The target was a DNA-binding protein from Bacillota, or possibly one domain of it, with the sequence: MGITAITKETRRMSYDEVLESCGMMQLKCLAALVFVGLPLTANELAKKMANSGAIPYFDRNFVHPRLNELVEKGLVEVKGKRKCTVTGKTCAEYYLSDEGMKVILQLL

The starting design was a 76-residue minibinder with the sequence: MSIKEKAKLLVKVIFGLFRDEGLSDDENDPEEEYRAFFDYLKKNARRYVDKKKADEFDKKLDKKMDEYIEELEEEQ

Predicted structure:
């Protein structure tokens, strides 16, 4: 049965196919997290991305839905909750999973 | 958009963050800035990648750095 061999080959695939499935805004969020190197809330990430020109202005709506999508893909994880430096409210903080780190570093 | 084109855009995004956070000198030439940037990425990646994988990623990032520097020189 050739299914097992094909399955093993597809399991090794492929940062290229994962990256093809990601929208550009998702990829921008992954890249910014690599740079920051520590967990951030959605608003903290959006603020950094706006300040650097990665998004046109500060708005968590550029970022928070993308983080949720990346969590579903297994590329980002909720690392905990803490007081957000932008809003002062307790909310989730996000960082790359091990798989997310491997994917984005392969692209870079 | 190809994977290679996506990669170039993402490097520009992260490089903008790197410069905006003041981690590079204002008057550095572009090659020196890219070297500092890739050194920073390697340090961050080692915090989240096991030791054996970190050495592998260091070599890969060095190769990418050389490619981006070479492309930068060709654009001039």
């Amino acid at each position: 049965m050739g299914i097992t061999a094909i399955t093993k080959e597809t399991r090794r695939m492929s940062y290229d196919e994962v990256l093809e499935s990601c929208g550009m805004m998702q990829l921008k969020c992954l890249a910014a997290l690599v740079f920051v190197g520590l967990p951030l809330t959605a608003n903290e990430l959006a603020k950094k991305m706006a300040n650097s020109g990665a998004i046109p202005y500060f708005d968590r709506n550029f970022v928070h839905p993308r983080l949720n999508e990346l969590v579903e893909k297994g590329l980002v994880e909720v690392k905990g909750k803490r007081k957000c430096t932008v809003t002062g409210k307790t909310c989730a903080e996000y960082y790359l999973s091990d798989e997310g780190m491997k994917v984005i570093l392969q692209l870079l | 958009m190809s994977i290679k084109e996506k990669a170039k855009l993402l490097v520009k995004v992260i490089f903008g963050l790197f410069r905006d956070e003041g981690l590079s000198d204002d008057e550095n030439d572009p090659e020196e800035e890219y070297r500092a940037f890739f050194d920073y990425l390697k340090k961050n990646a080692r915090r989240y990648v096991d030791k054996k994988k970190a050495d592998e990623f260091d070599k890969k990032l060095d190769k990418k750095m050389d490619e981006y520097i070479e492309e930068l020189e060709e654009e001039q």

The site was largely helical and hydrophobic. Binder helix 1 lay across target L27, A31, F35 and L107, with binder E21 forming a salt bridge to target K48. Helix 2 met the target backbone around F35 and G37, and helix 3 rested against the target's C-terminal end. All structures and binding effects described here were computed, and none was measured.

The first candidate carried L9F, at a helix 1 leucine that touched target M24. The edit was expected to leave the complex about as stable as before. The phenylalanine kept target M24 and reached target K28, but binder V13 lost its own contact with K28, so gain and loss may have cancelled. The starting design remained the running best.

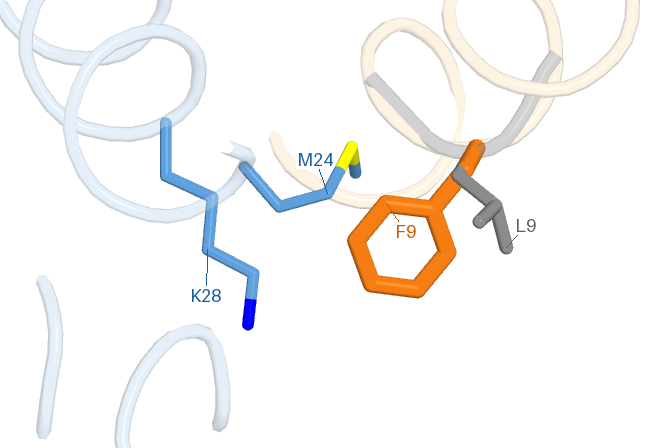
L9F beside target M24 and K28, with the old side chain in gray, the new one in orange and target residues in blue. Each close-up shows one of several predicted models, with close polar atoms joined by dashes; the text goes by what most predictions agree on, which may be fewer bonds.

Y68A shortened a helix 3 tyrosine that only grazed target L107 and L108. Its predicted effect was to leave binding essentially as it was. The alanine made no lasting target contact, which suggested that the ring had contributed little. The edit was not kept.

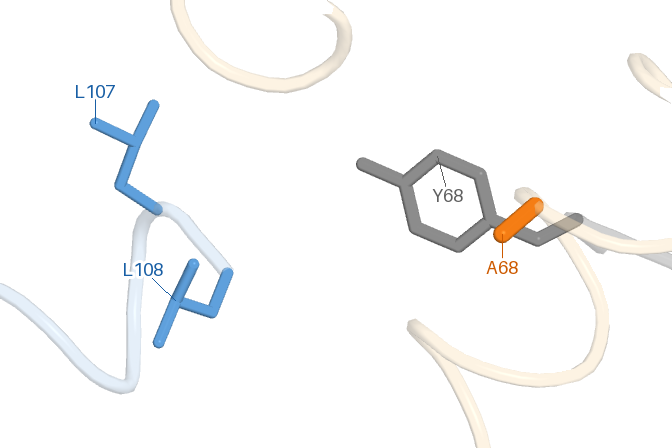
Y68A near target L107 and L108.

G16D replaced a helix 1 glycine that lay just within reach of target S52. In the running best, the edit appeared favorable to modelled binding, and it was carried forward. The aspartate still only brushed S52, although binder D20 gained contact with target N51 and binder K60 hydrogen-bonded to the backbone of target Q106. Replacing a flexible glycine may have steadied the helix, provided the new side chain suited its surroundings.

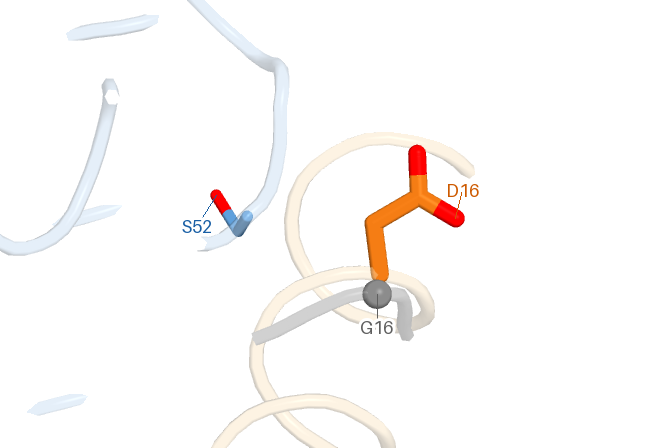
G16D beside target S52.

The next candidate combined K6H, L17D, D20N and E21L. Binder K6 had bonded to the backbone of target L19 and C22, and binder L17 had lain against target A32, F35, K48 and S52. Binder D20 had touched target N51 and S52, and binder E21 had paired with target K48. Together the edits left the predicted hold on the target looser, and they were dropped. In a shifted pose, binder D17 took over the salt bridge, H6 moved to target M24 and N20 lost contact. A carboxylate against target F35 was plausibly costly, but no edit was isolated.

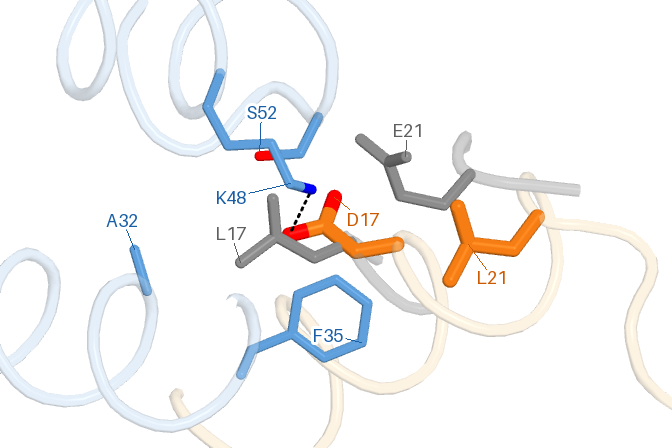
L17D and E21L among target A32, F35, K48 and S52.

L10E, D16L, F18M and F57H were made together. Binder L10 had sat among target A31, I104, L107 and L108, while binder D16 and F18 had skimmed target S52 and F35, respectively, and binder F57 had rested on target L105. Benchmarked against the running best, this variant ranked far lower for predicted binding and was discarded. It could not be placed reliably on the target. Burying a charge at position 10 was a likely cause, though the other edits could have contributed.

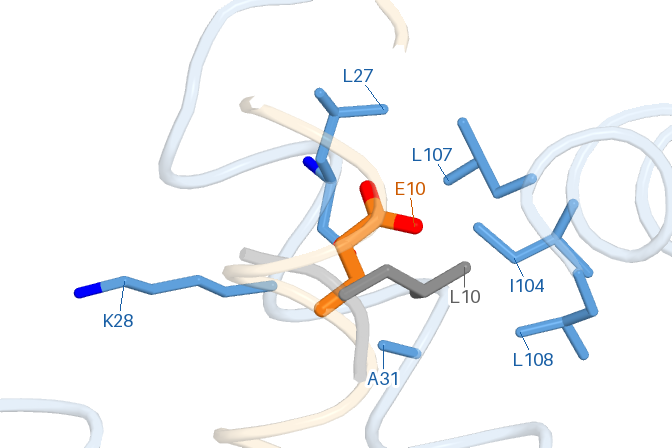
L10E with target L27, K28, A31, I104, L107 and L108.

Another candidate joined M1R, K6E, K60A and K64R. Binder M1 and K64 had lightly touched target M24 and L108, respectively, and binder K6 and K60 had both bonded to the target backbone. The set was expected to weaken the complex and was not kept. Binder R64 gained a backbone bond to target L108 and R1 grazed target C22, but E6 and A60 made none of the lysines' hydrogen bonds. Those losses may have outweighed the gain.

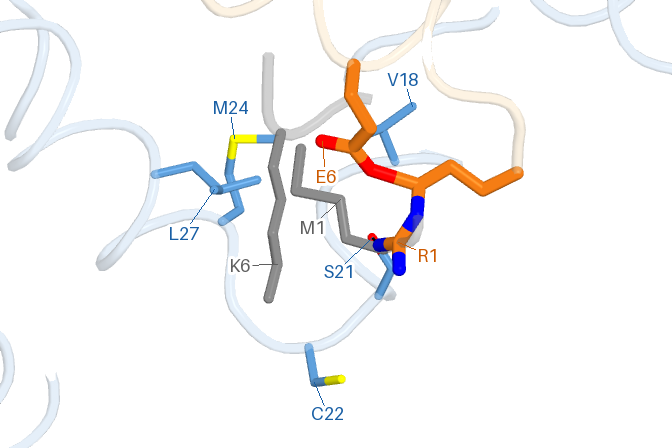
K6E and M1R near target V18, S21, C22, M24 and L27, with the old binder laid onto the new pose.

I14M altered a helix 1 isoleucine that rested on target A31 and F35. Its computed effect was to strengthen binding, and it joined the running best. The methionine kept both contacts and added target V34 and L108. Its longer, flexible chain probably filled this hydrophobic patch better than the branched isoleucine had.

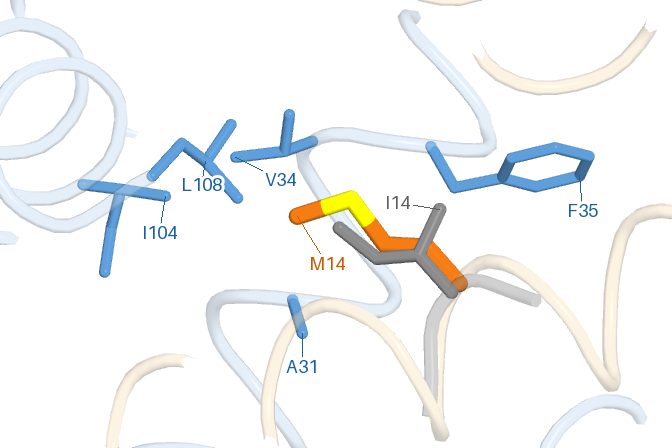
I14M among target A31, V34, F35, I104 and L108.

Y48Q replaced a helix 2 tyrosine that leaned on target M101. The edit seemed inconsequential for predicted binding and was left out. The glutamine kept M101, reached target G37 and hydrogen-bonded to target Y95. Binder K60 meanwhile lost its bonds to the backbone of target L105 and Q106, possibly offsetting these additions.

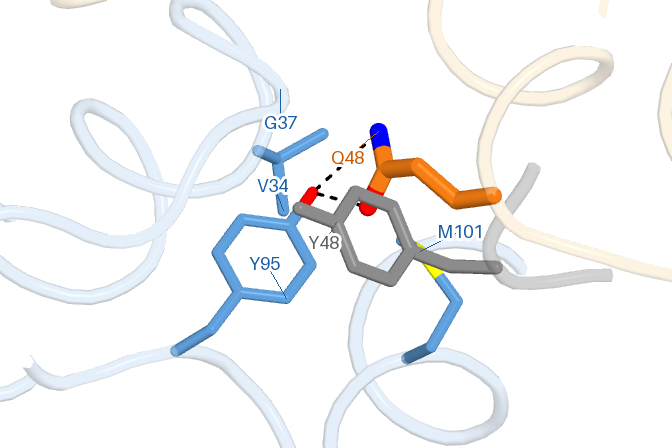
Y48Q with target V34, G37, Y95 and M101, with the old binder superposed on the new pose.

L9W enlarged the binder leucine that by then touched target M24, L27 and K28. It left the modelled hold looser than that of the running best, so leucine stayed. The tryptophan reached the same residues, while binder V13 lost target K28. The indole may have crowded its neighbors without finding any new partner.

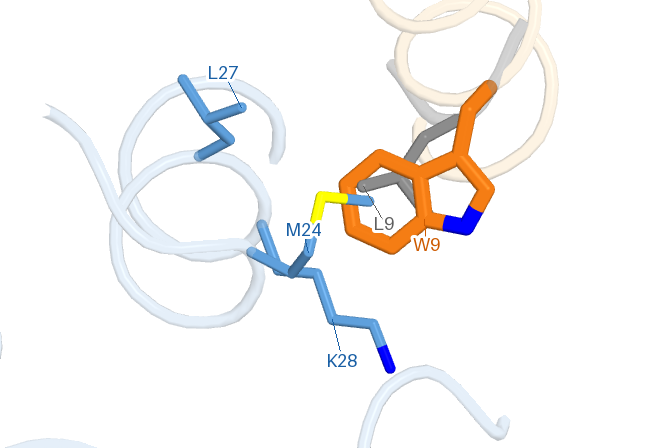
L9W against target M24, L27 and K28.

L17M changed the helix 1 leucine lying against target A32, F35, K48 and S52. The variant ranked about level with the running best for predicted binding and was not adopted. Methionine preserved all of those contacts, suggesting that another aliphatic side chain of similar size could serve here.

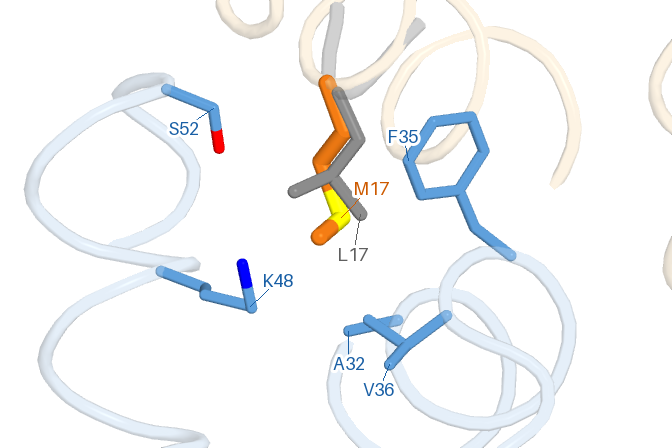
L17M among target A32, F35, V36, K48 and S52.

Y40E replaced a helix 2 tyrosine that touched target F35. The edit was expected to leave the complex largely unchanged, and it was not retained. The glutamate still touched F35, and binder F37 and L41 also closed in on that ring, perhaps making up for the missing tyrosine.

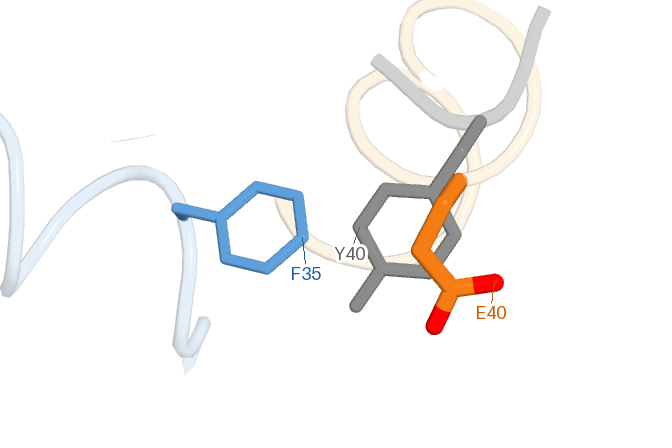
Y40E beside target F35.

F18E placed a glutamate on helix 1, where the phenylalanine also lay against target F35. Its predicted effect was to weaken binding, and it was dropped. The glutamate kept that contact and no others changed, so the contacts alone did not explain the result. A charge may simply have been poorer cover for this side of the target ring.

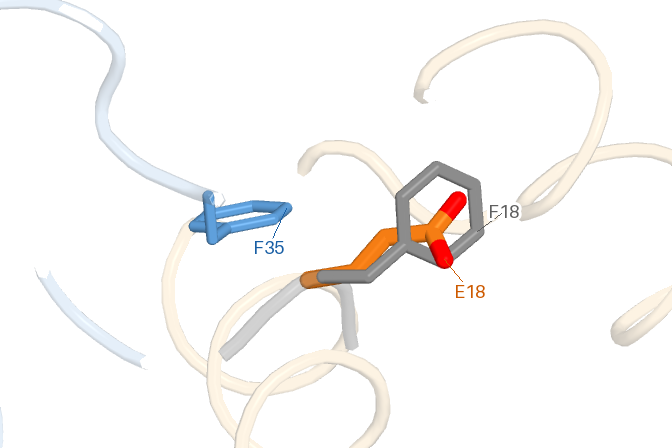
F18E beside target F35.

A45M lengthened a helix 2 alanine that touched target L105. Placed in the running best, it appeared favorable to computed binding and was carried forward. The methionine spanned target V34, L105 and L108, and binder Y48 gained a hydrogen bond to target Y95. The longer chain likely occupied nonpolar space that alanine had left empty.

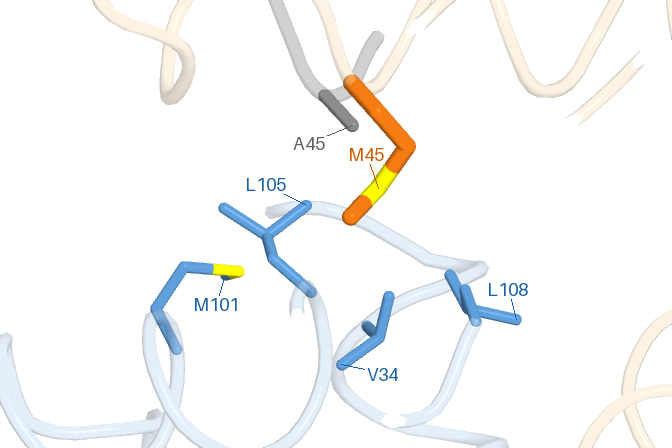
A45M among target V34, M101, L105 and L108.

D16R reversed the charge of the binder aspartate at the fringe of target S52. It left the predicted hold much looser and was rejected. The arginine made fuller contact with S52, but binder L9, L10 and D20 lost target K28, I104 and N51, respectively. Given the earlier G16D result, negative charge may have suited this spot better, since the site included target K28 and K48, although no direct charge pairing was seen.

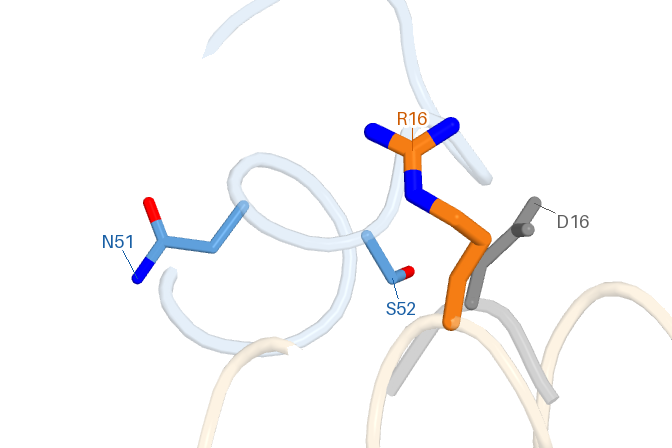
D16R near target N51 and S52.

L9F was then tried in the updated running best, where the leucine touched target M24, L27 and K28. This time the variant ranked far lower for predicted binding, and it was discarded. The ring lost target L27, binder L10 lost target I104, and binder K6 lost backbone bonds to target E20 and C22. An edit that had been neutral at the start may have become disruptive once the leucine had settled against L27.

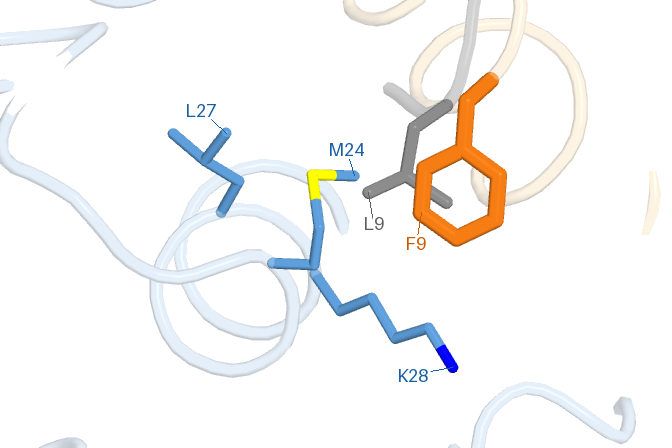
L9F with target M24, L27 and K28.

K64E reversed the charge of a helix 3 lysine that only skimmed target L108. The edit was expected to weaken the complex and was not kept. The glutamate had no stable target partner, and on helix 2 binder M45, R47 and Y48 lost interactions with target V34, G37 and Y95, respectively. The lysine's charge may have been useful near the carboxyl end of the modelled target chain.

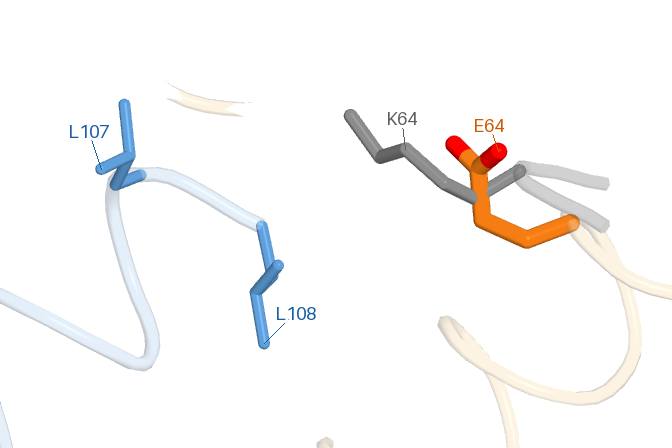
K64E near target L107 and L108.

K64Y put an aromatic ring in place of the same lysine beside target L108. Its modelled effect was also to weaken binding, so lysine remained. The tyrosine found no lasting contact, and binder K6 and R47 lost bonds to the target backbone. Because acidic and neutral replacements both fared worse, loss of the positive charge was a plausible common cause.

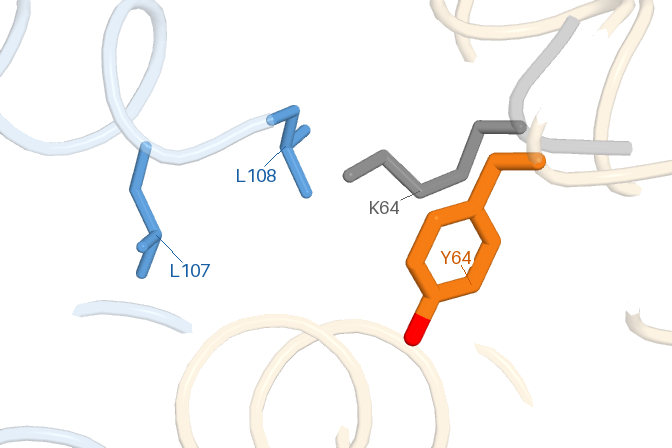
K64Y near target L107 and L108.

K6I, L10M, L17I and K63R were introduced together. Binder K6 had touched target L27 and bonded to the backbone of target L19, E20 and C22. Binder L10 had contacted target A31, I104 and L107, binder L17 had contacted target A32, F35, K48 and S52, and binder K63 had no regular target partner. The combination seemed favorable to predicted binding and became the running best.

Binder I6 now nestled among target L19, E20, L27 and L107, and binder M10 exchanged target L107 for L30. Binder I17 kept the leucine's partners except target K48, while R63 stayed off the interface. Closer hydrophobic fit along helix 1 may have outweighed the lost hydrogen bonds, but no single edit could be credited.

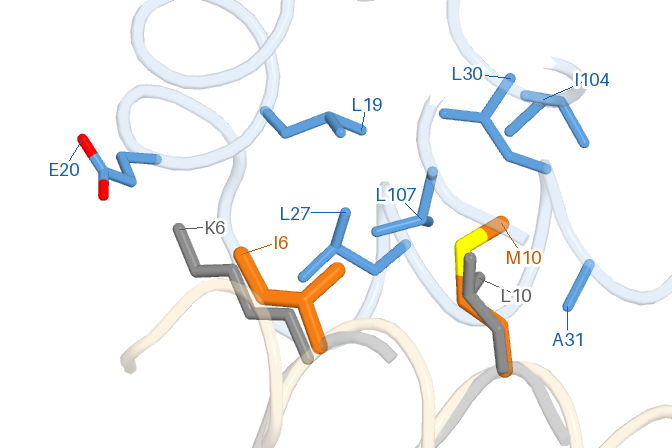
K6I and L10M among target L19, E20, L27, L30, A31, I104 and L107.

A further candidate combined V13E, I17D, F37Q and Y40F. Binder V13 had touched target K28 and A31, binder I17 had touched target A32, F35 and S52, and binder F37 and Y40 had both lain against target F35. The edits left the computed hold far looser and were dropped. The binder adopted a different pose, in which E13 lost contact, D17 only grazed target S52, Q37 stayed on target F35 and F40 moved to target G37. Acids on the hydrophobic face of helix 1 probably contributed, though their effect was not separated from the rest.

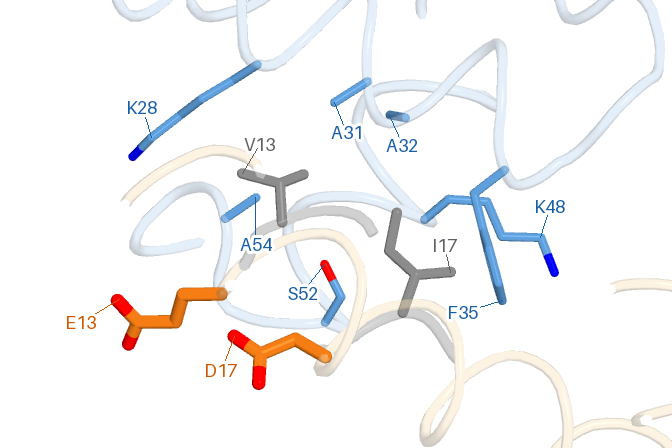
I17D and V13E with target K28, A31, A32, F35, K48, S52 and A54.

The best design overall carried K6I, L10M, I14M, G16D, L17I, A45M and K63R. It ranked far above the starting design for predicted binding, and its interface was modelled with confidence. Its sequence was: MSIKEIAKLMVKVMFDIFRDEGLSDDENDPEEEYRAFFDYLKKNMRRYVDKKKADEFDKKLDRKMDEYIEELEEEQ

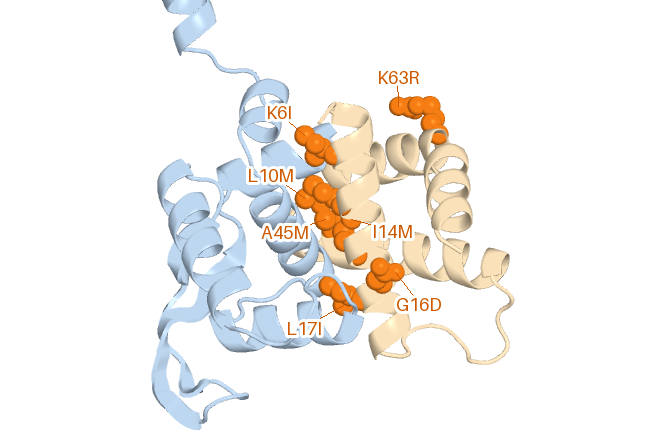
The final complex, with the target in pale blue, the binder in pale orange and the side chains that differ from the start as orange spheres.

The predictions favored a binder that laid a continuous aliphatic face along the target surface formed by L19, L27, L30, A31, F35, I104 and L107. Binder I6, L9, M10, V13, M14 and I17 supplied that face, while binder F18, L23, F37 and Y40 surrounded target F35. Methionine was favored individually at binder positions 14 and 45, where a flexible nonpolar chain apparently had room to reach further. At the rim, the predictions preferred aspartate at position 16 and lysine at 64. The best design also had a salt bridge from binder E21 to target K48, and hydrogen bonds from binder N44, Y48, K60 and K64 to the target backbone.

Binder positions 40, 48 and 68 tolerated the single edits tried. The predictions argued against aromatic bulk at position 9 once the interface had developed, arginine at 16, glutamate at 18, and loss of the positive charge at 64. Acidic side chains at binder positions 6, 10, 13 and 17 also appeared best avoided, although that evidence came only from combined edits.